Target, small ribosomal subunit protein uS19c: MTRSLGKGPFVANHLLKEIEILNFGGSEEVVVTWSRASTIVPVMIGHTIAIHNGREHLPIYITDRMVGHKLGEFAPTRTFRGHARNDKKSRR

Starting antibody Fv: VH: EVTLKESGPALVKPTQTLTLTCTFSGFSLSTRGIAVGWIRQPPGKALEWLANILSSDTKYYNPSLKNRLTISKDTSKNQVVLTMTNMDPVDTATYYCARLHSVNLDVWGQGTMVTVSS VL: DIQMTQSPSSLSASVGDRVTITCLASEDIYGDLAWYQQKPGKAPKLLIYAADTLESGVPSRFSGSGSGTDYTLTISSLQPEDFATYYCQQTLILLFTFGGGTKVEIK

Folding the sequences together gives this model.
Amino acid sequence: MTRSLGKGPFVANHLLKEIEILNFGGSEEVVVTWSRASTIVPVMIGHTIAIHNGREHLPIYITDRMVGHKLGEFAPTRTFRGHARNDKKSRR
Amino acid sequence: EVTLKESGPALVKPTQTLTLTCTFSGFSLSTRGIAVGWIRQPPGKALEWLANILSSDTKYYNPSLKNRLTISKDTSKNQVVLTMTNMDPVDTATYYCARLHSVNLDVWGQGTMVTVSS
Amino acid sequence: DIQMTQSPSSLSASVGDRVTITCLASEDIYGDLAWYQQKPGKAPKLLIYAADTLESGVPSRFSGSGSGTDYTLTISSLQPEDFATYYCQQTLILLFTFGGGTKVEIK
């Protein structure tokens, strides 16, 4: 666990290591992770990462415009009540 | 030139299992970034994605149908096989296989019509 | 699952008209959207991927735009060969979903 005060990107060590191994070996395996807080970094582009949403792992193909976003943004957690309050987020 | 062709029965009785084979040429399913997917279309209705199998042998299924679907590949024969159990008349559709390049279904087979009827 | 809603379900237009088809995603898909053209009795054909990138061989009268949840396919000057049904598809989550389709009829 590492926390940077200067707003550096957090990437879980095992996730980054797995991506680096796949890049080095040229392998096309899906990376499975629970690390929703990890920031997408350029070495991840072109990989499929299956991200846990609280119930299942959702497979997301990583594109260059996703860099800088957190993995969890692409696999939202859902409540049993639905989405009645989401509309306020789009107002500003 | 990349081609895909679906084969299997045109008529299936309710409760039977459908097996469809996609035979392709012009690419290898062992190639990085390549997958094969299955999509169906009931007459006059919208496209519905069924399953993908990636070069890594990772498989993804439409969640509403995952209990009924199995996808497999034989890279030495350039074939992908889809099995769908417990067929029902509502499953009557044209079934397509298509190449998935990254996330794009860029080349499609001609499709095969499957009718489910007593 | 990400639901894709297309509108209109059908439209009629004259040769030369500007045609616009919309696709709404139930959540942000970050531009991961494809458009397909399907003529009667034929398999779908990929037109546009990544929301705005034309597939090779697709005429320049086709264009895609949009972001977030709202995406648009535009045909700038409708031609007789553009009579077809058009489908959008999200490609963000590899559990793919298609829109319901838009049938374009030439008057």
């Amino acid at each position: 666990m590492t926390r940077s005060l200067g707003k550096g990107p957090f990437v879980a060590n095992h996730l980054l290591k797995e991506i680096e191994i796949l890049n080095f070996g040229g392998s096309e395996e899906v990376v499975v992770t629970w690390s929703r807080a990890s920031t997408i970094v350029p070495v991840m582009i072109g990989h499929t990462i299956a991200i846990h949403n609280g119930r299942e792992h959702l497979p997301i193909y990583i594109t260059d415009r996703m860099v800088g976003h957190k993995l969890g943004e692409f696999a939202p957690t859902r409540t049993f009540r639905g989405h009645a309050r989401n509309d306020k987020k789009s107002r500003r | 030139e990349v081609t895909l062709k679906e084969s299997g029965p045109a008529l299936v009785k309710p409760t039977q299992t459908l097996t469809l084979t996609c035979t392709f040429s012009g690419f290898s399913l062992s190639t990085r970034g390549i997958a094969v997917g299955w999509i169906r279309q009931p007459p006059g209705k919208a496209l519905e994605w069924l399953a993908n199998i990636l070069s890594s042998d990772t498989k993804y299924y439409n969640p509403s149908l995952k209990n009924r679907l199995t996808i497999s590949k034989d890279t030495s024969k350039n074939q992908v096989v889809l099995t769908m159990t417990n067929m029902d008349p509502v499953d009557t559709a044209t079934y397509y296989c298509a190449r998935l390049h990254s996330v794009n279904l860029d080349v499609w087979g001609q499709g095969t019509m499957v009718t489910v009827s007593s | 699952d990400i639901q894709m809603t297309q509108s209109p379900s059908s439209l009629s237009a004259s040769v030369g008209d500007r045609v616009t088809i919309t696709c709404l995603a139930s959540e942000d898909i970050y531009g991961d959207l494809a458009w397909y053209q399907q003529k009667p009795g034929k398999a779908p054909k990929l037109l546009i991927y990544a929301a705005d990138t034309l597939e090779s061989g697709v005429p320049s009268r086709f264009s895609g735009s949009g972001s977030g949840t709202d995406y648009t396919l535009t045909i700038s000057s409708l031609q007789p060969e553009d009579f077809a049904t058009y489908y959008c598809q999200q490609t963000l989550i590899l559990l793919f979903t298609f829109g319901g389709g838009t049938k374009v009829e030439i008057k």

Binder residues are marked HC (heavy chain) or LC (light chain), and unmarked residues are the target's. Numbering is sequential along each chain.

The site centred on strand residues P59, I60 and Y61, which were covered by LC CDR3 with help from HC CDR2 and CDR3. On one side, HC CDR1 and CDR2 met the loop from G26 to V30. On the other, LC Y30 reached the helical residues R65 and F74. All structures and changes in binding described here were computed, and none was measured. Each variant was built on the template, the best design up to that point.

## Variant 1

The edits were HC T31A, R32K and T58S. HC T31 had no stable contact, HC R32 lay against G26 and salt-bridged E28, and HC T58 rested on V30.

The variant came out ahead in the prediction and became the template. The lysine kept contact with E28 without the salt bridge, the serine only grazed V30, and LC L94 left T48. These thinner contacts did not explain the gain.

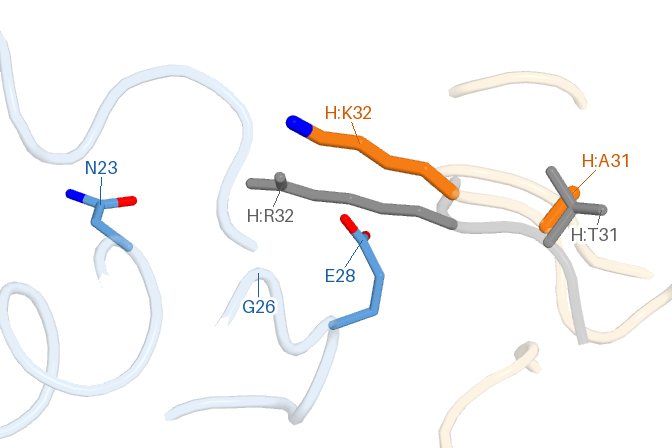
HC R32K and T31A near N23, G26 and E28, with old side chains gray, new ones orange and target residues blue. Dashes in these pictures mark polar contacts in a single prediction; the description keeps to bonds found in a majority of the models.

## Variant 2

HC L54G was combined with LC D28K and I93P. HC L54 had brushed V30, LC D28 had no steady partner, and LC I93 had sat against I60.

The prediction put this variant far behind, with no reliable binding pose. Proline may have distorted the backbone beside the hydrogen bond from LC L94 to P59, though its effect was not isolated.

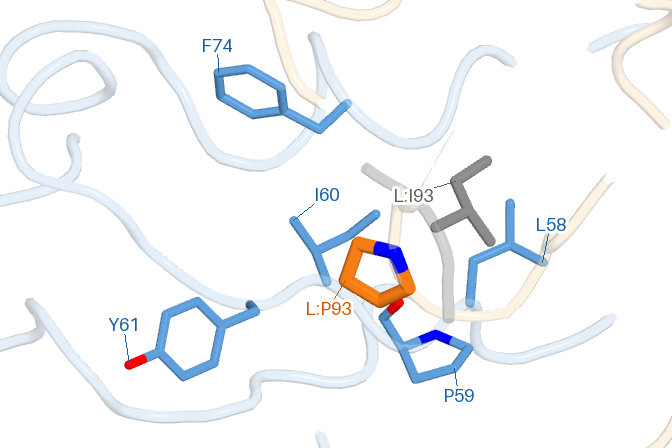
LC I93P laid onto the template's pose, near L58, P59, I60, Y61 and F74.

## Variant 3

HC S55T and S56N changed serines at the edge of the E28 loop. LC L94Y replaced a leucine that held P59 through both side chain and backbone.

It came out far behind, and the complex could not be modelled confidently. A ring may have been too bulky beside P59, but the HC edits could also have contributed.

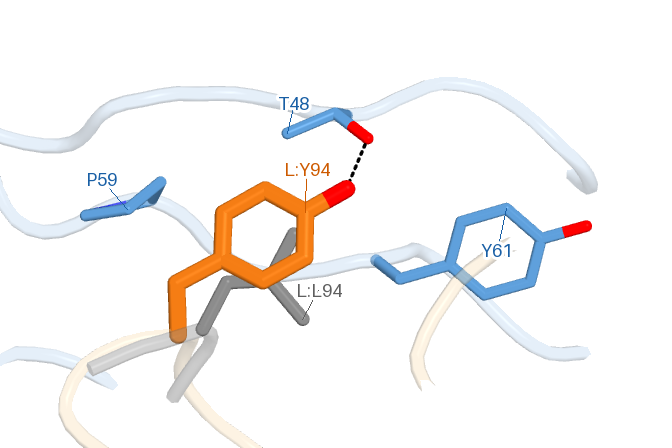
LC L94Y with T48, P59 and Y61.

## Variant 4

HC D106A, LC I29L and LC F96Y all altered CDR residues with no lasting target contact.

Together they came out ahead in the prediction and were carried forward. None of the new residues engaged the target, and HC S102 eased off Y61. The benefit was presumably indirect, perhaps through loop shape.

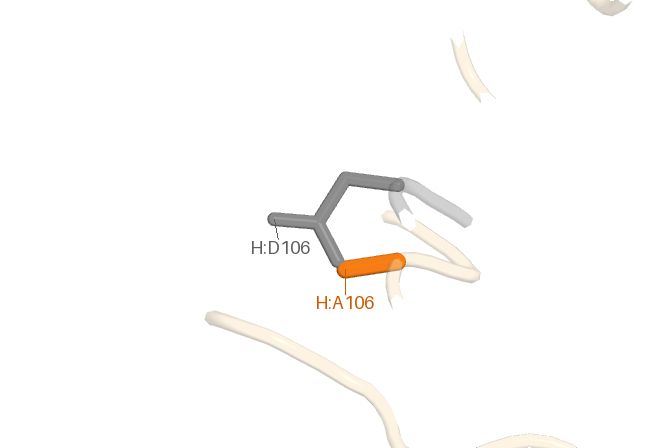
HC D106A, with no target residue near enough to draw.

## Variant 5

This variant carried HC G33K with LC Y30K and I93M. The glycine had lain just within reach of E28, and the isoleucine against I60. The tyrosine had contacted H69 and F74 while its backbone hydrogen-bonded to R65.

Predicted binding fell far behind, and no trustworthy pose emerged. Loss of the aromatic ring and crowding at the former glycine were both plausible causes.

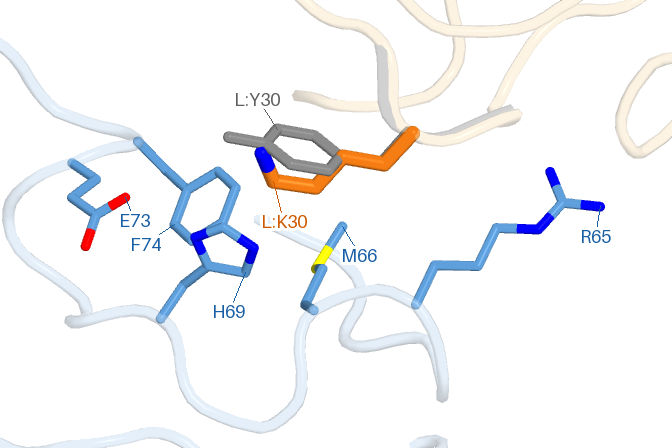
LC Y30K laid onto the template's pose, among R65, M66, H69, E73 and F74.

## Variant 6

HC G33S added a small side chain where glycine skimmed E28, and HC V103M lengthened a residue resting on Y61.

The pair came out about level, so the template stayed. In a shifted pose, methionine spanned T48, P59 and Y61, and hydrogen bonds formed from HC Y60 to the H57 backbone and from HC H101 to E28. Losses may have offset these gains: LC I93 left I60, and the bonds from HC S55 to E28 and LC L94 to P59 broke.

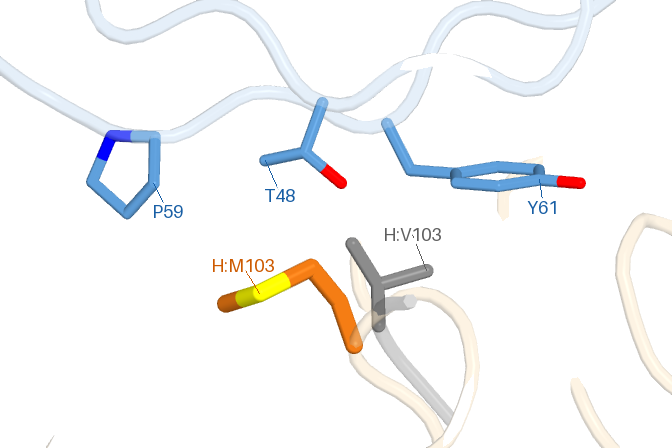
HC V103M with T48, P59 and Y61, the template laid onto the new pose.

## Variant 7

HC Y60F and LC L94F changed two residues seated on P59. LC D32P replaced an aspartate lightly touching Y61, T63 and M66.

The result was far behind the template, without a dependable pose. A missing hydroxyl, a larger side chain at P59 or a proline constraining LC CDR1 could each have mattered.

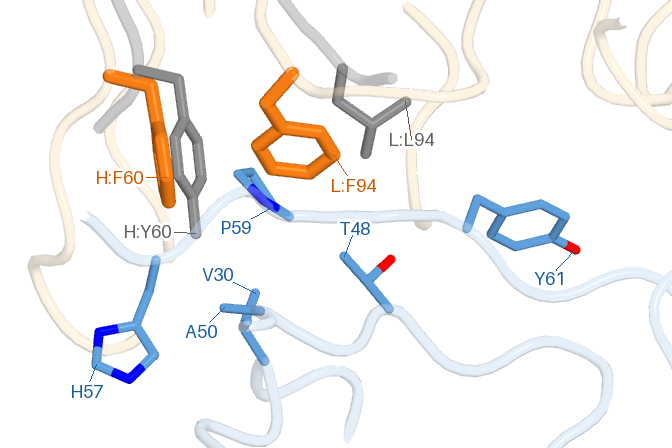
LC L94F and HC Y60F near V30, T48, P59 and Y61.

## Variant 8

HC S58T restored threonine where serine grazed V30. LC L94T shortened the leucine that lay on P59 and shared a backbone hydrogen bond with it.

The prediction was roughly a tie, and neither edit was kept. The pose moved, leaving HC T58 without a steady contact and LC T94 only brushing P59. LC Y30 gained M66, which perhaps compensated.

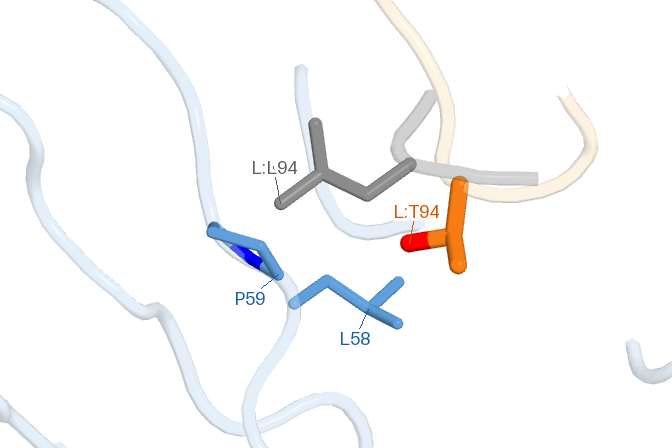
LC L94T beside L58 and P59, the template laid onto the new pose.

## Variant 9

The edits were HC S102N, LC D52M and LC I93F. The serine had been marginally in contact with Y61 and the aspartate with R65, while the isoleucine sat on I60.

This combination came out behind in the prediction. Asparagine settled against Y61, methionine stayed peripheral and phenylalanine kept I60. However, the pose shifted, parting LC L92 from F74 and LC L95 from P59. The ring may have displaced its neighbours.

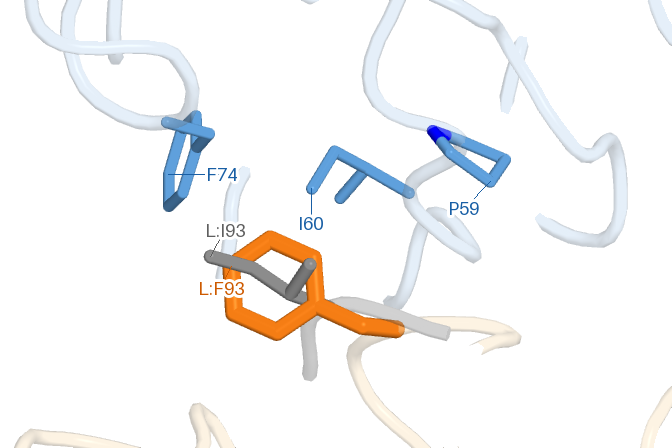
LC I93F with P59, I60 and F74.

## Variant 10

HC Y60W and LC L95W enlarged two residues touching P59, and LC I93L changed the branching against I60.

The variant landed far behind. Yet all three kept their partners, with HC W60 adding V30, LC L93 adding L58, and LC W95 adding E56 and L58. The wider contact did not account for the loss, although two tryptophans around P59 may have strained the fit.

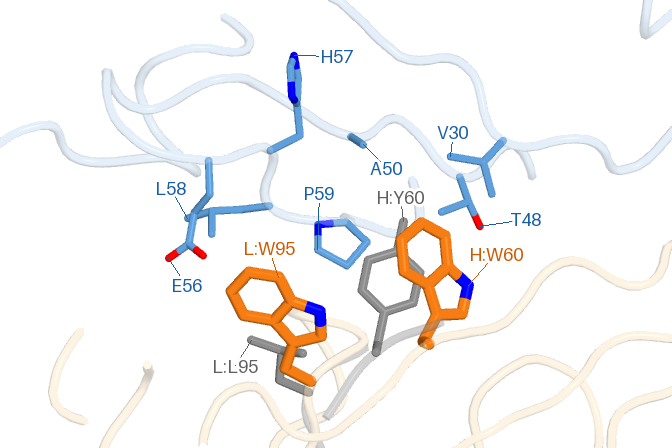
HC Y60W and LC L95W near V30, E56, L58 and P59.

## Variant 11

HC A35I accompanied LC G31D and D32L. The alanine had no stable contact, the glycine just reached R65, and the aspartate skirted Y61, T63 and M66.

In the prediction, these edits came out far behind. LC D31 formed a salt bridge with R65, and LC L32 lay against Y61 and T63. The pose changed, however, and LC Y30 lost H69 while LC L92 lost F74. The rearrangement may have cost more than the charge pair supplied.

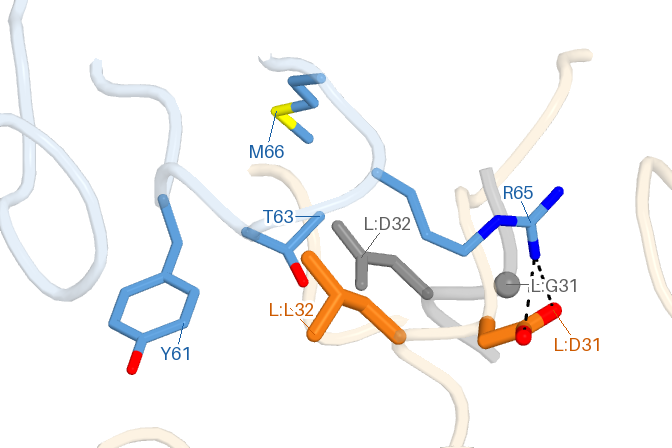
LC D32L and G31D with Y61, T63, R65 and M66.

## Variant 12

HC S58T, at the serine grazing V30, was paired with LC L94F, at the leucine holding P59.

The pair finished behind the template. Phenylalanine still touched P59 in a shifted pose, but the backbone hydrogen bond went, as did the contacts of LC I93 with I60 and LC L95 with P59. HC K32 gained a salt bridge to E29. Variant 8 differed only by having threonine at LC 94 and had tied, which pointed to the ring's bulk as the liability.

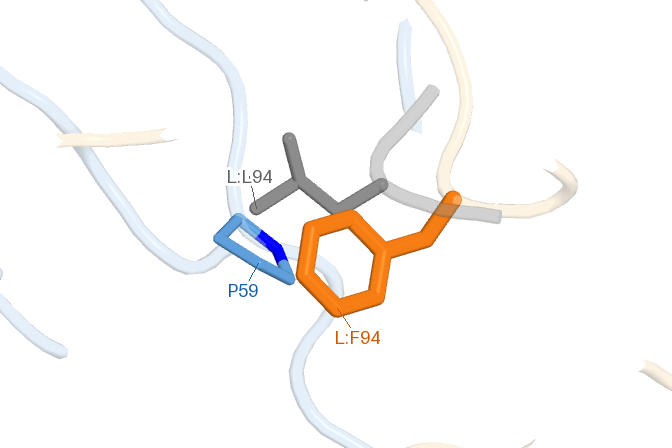
LC L94F beside P59, the template laid onto the new pose.

## Variant 13

HC S56Y and LC A50Q enlarged two rim residues. The serine had skimmed E28, E29 and V30, and the alanine R65.

Predicted binding came out about even, and the template was retained. Tyrosine hydrogen-bonded to S27 and leaned on E29, while glutamine made only glancing contacts. New hydrogen bonds to Y61 from HC S102 and the LC L92 backbone may have been balanced by lost LC CDR3 packing at F74 and P59.

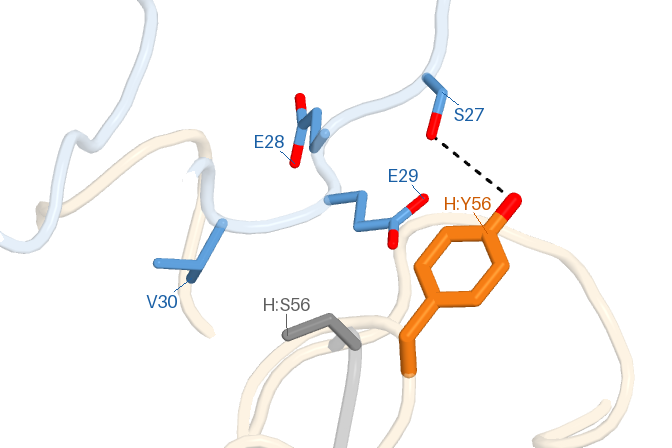
HC S56Y with S27, E28, E29 and V30.

## Variant 14

HC A35I and LC G31D were combined with HC H101E. Neither HC residue had held the target steadily, and LC G31 had been at the fringe of R65.

This set came out ahead in the prediction and became the template. LC D31 again salt-bridged R65, HC K32 gained a hydrogen bond to the G26 backbone, and the edited HC residues stayed out of contact. Charge pairing was a plausible benefit. The contrast with variant 11 suggested that LC D32L had hurt, that HC H101E helped, or both.

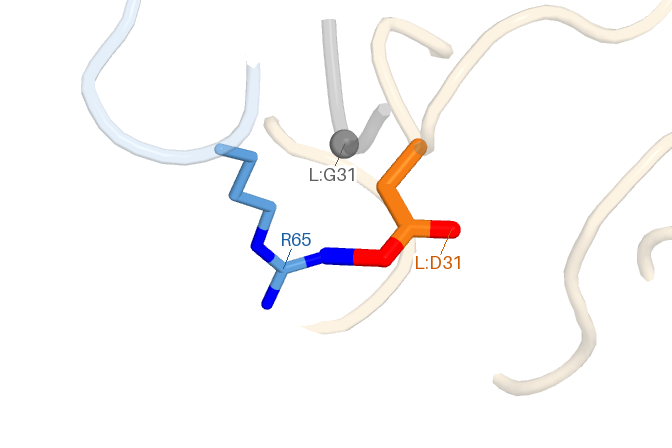
LC G31D beside R65.

## Variant 15

HC S102G, HC A106G and LC T91A trimmed the CDR3 loops. Of the old residues, only the serine reached the target, lightly, at Y61.

The prediction placed the variant far behind. Neither glycine made a stable contact, and the new alanine brushed Y61. Despite some added contacts elsewhere, the hydrogen bonds from HC K32 to G26 and HC S55 to E28 disappeared. Two glycines may have made HC CDR3 too flexible.

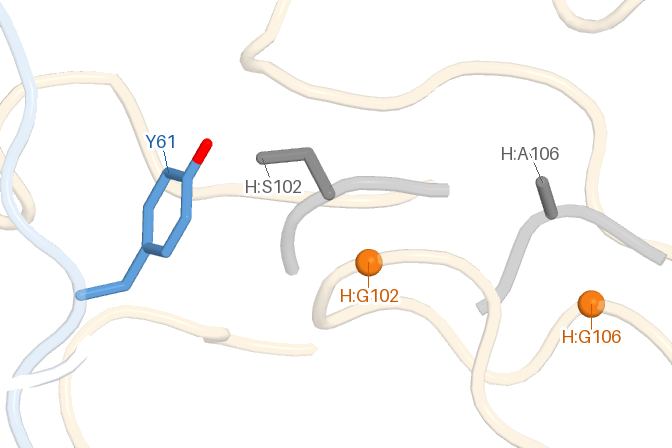
HC S102G and A106G, shown with Y61.

## Variant 16

HC I34V and L100S reduced two side chains, in CDR1 and CDR3, that had no persistent target contact.

The variant came out ahead in predicted binding, and both edits were kept. Neither new residue engaged the target, so the contacts offered no explanation.

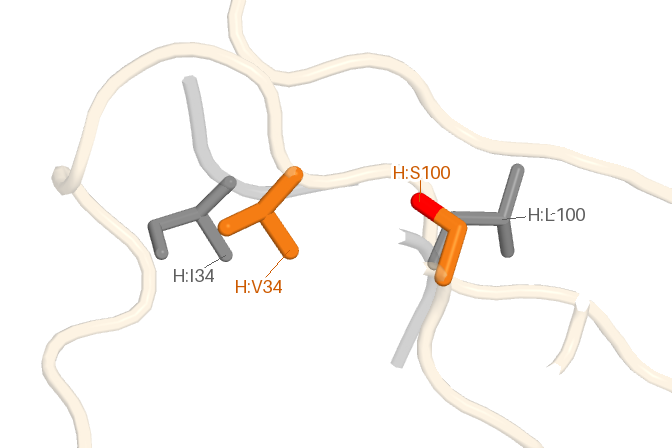
HC I34V and L100S, with no target residue close enough to show.

## Variant 17

HC Y60W came with LC L29N and D32G. The tyrosine had rested on P59, the leucine had no steady partner, and the aspartate had grazed T63, R65 and M66.

It came out far behind in the prediction. Tryptophan covered V30 and P59, but neither edited LC residue held the target. As the pose shifted, HC K32 lost E28 and LC L92 lost I60. The larger ring or a loosened LC CDR1 could have been responsible.

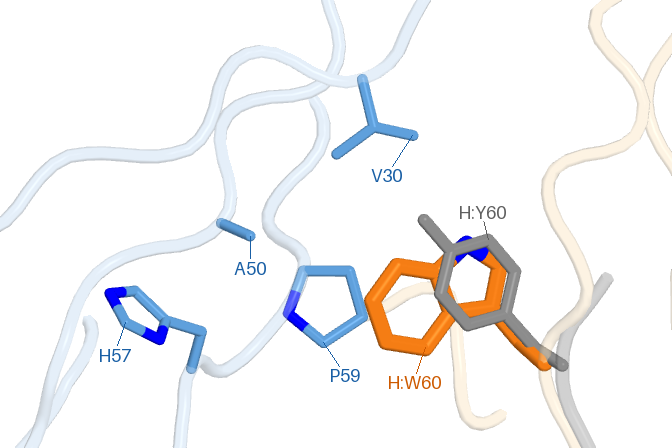
HC Y60W with V30, A50, H57 and P59.

## Final design and site preferences

The best design was variant 16: VH: EVTLKESGPALVKPTQTLTLTCTFSGFSLSAKGVIVGWIRQPPGKALEWLANILSSDSKYYNPSLKNRLTISKDTSKNQVVLTMTNMDPVDTATYYCARSESVNLAVWGQGTMVTVSS VL: DIQMTQSPSSLSASVGDRVTITCLASEDLYDDLAWYQQKPGKAPKLLIYAADTLESGVPSRFSGSGSGTDYTLTISSLQPEDFATYYCQQTLILLYTFGGGTKVEIK

It carried HC T31A, R32K, I34V, A35I, T58S, L100S, H101E and D106A, with LC I29L, G31D and F96Y. It came out far ahead of the start in the prediction, with a confidently modelled interface.

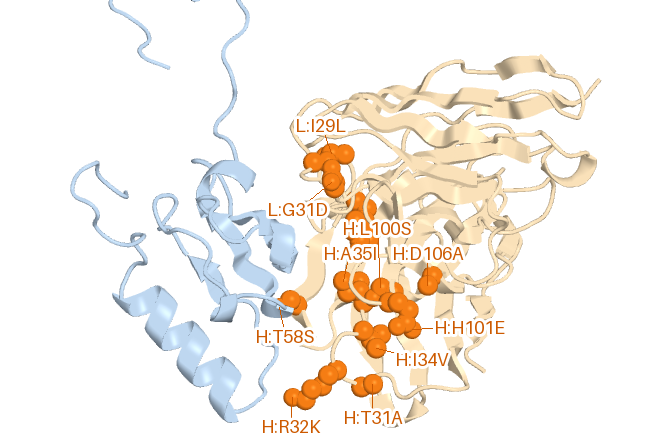
The final complex, with the target pale blue, the binder pale orange and side chains changed from the start as orange spheres.

The predictions favored medium-sized aliphatic side chains along the target's strand: LC L92 against I60 and F74, LC I93 against L58 and I60, and LC L94 and L95 at P59, with a backbone hydrogen bond from LC L94. HC Y60 on P59 and HC V103 on Y61 completed this core.

On the helical flank, they favored aromatic LC Y30 among H69, E73 and F74, and acidic LC D31 opposite R65. On the loop flank, basic HC K32 met G26 and E28, while small HC G33 and S55 hydrogen-bonded to E28. Edits away from direct contact also improved predicted binding, whereas extra contacts often did not.

The predictions went against variants with aromatic rings at LC 93 to 95, replacements of HC Y60, LC Y30 or LC D32, or new prolines or glycines in the CDRs. Because edits came in groups, most of these cautions applied to combinations, and the clearest single residue to avoid was phenylalanine at LC 94.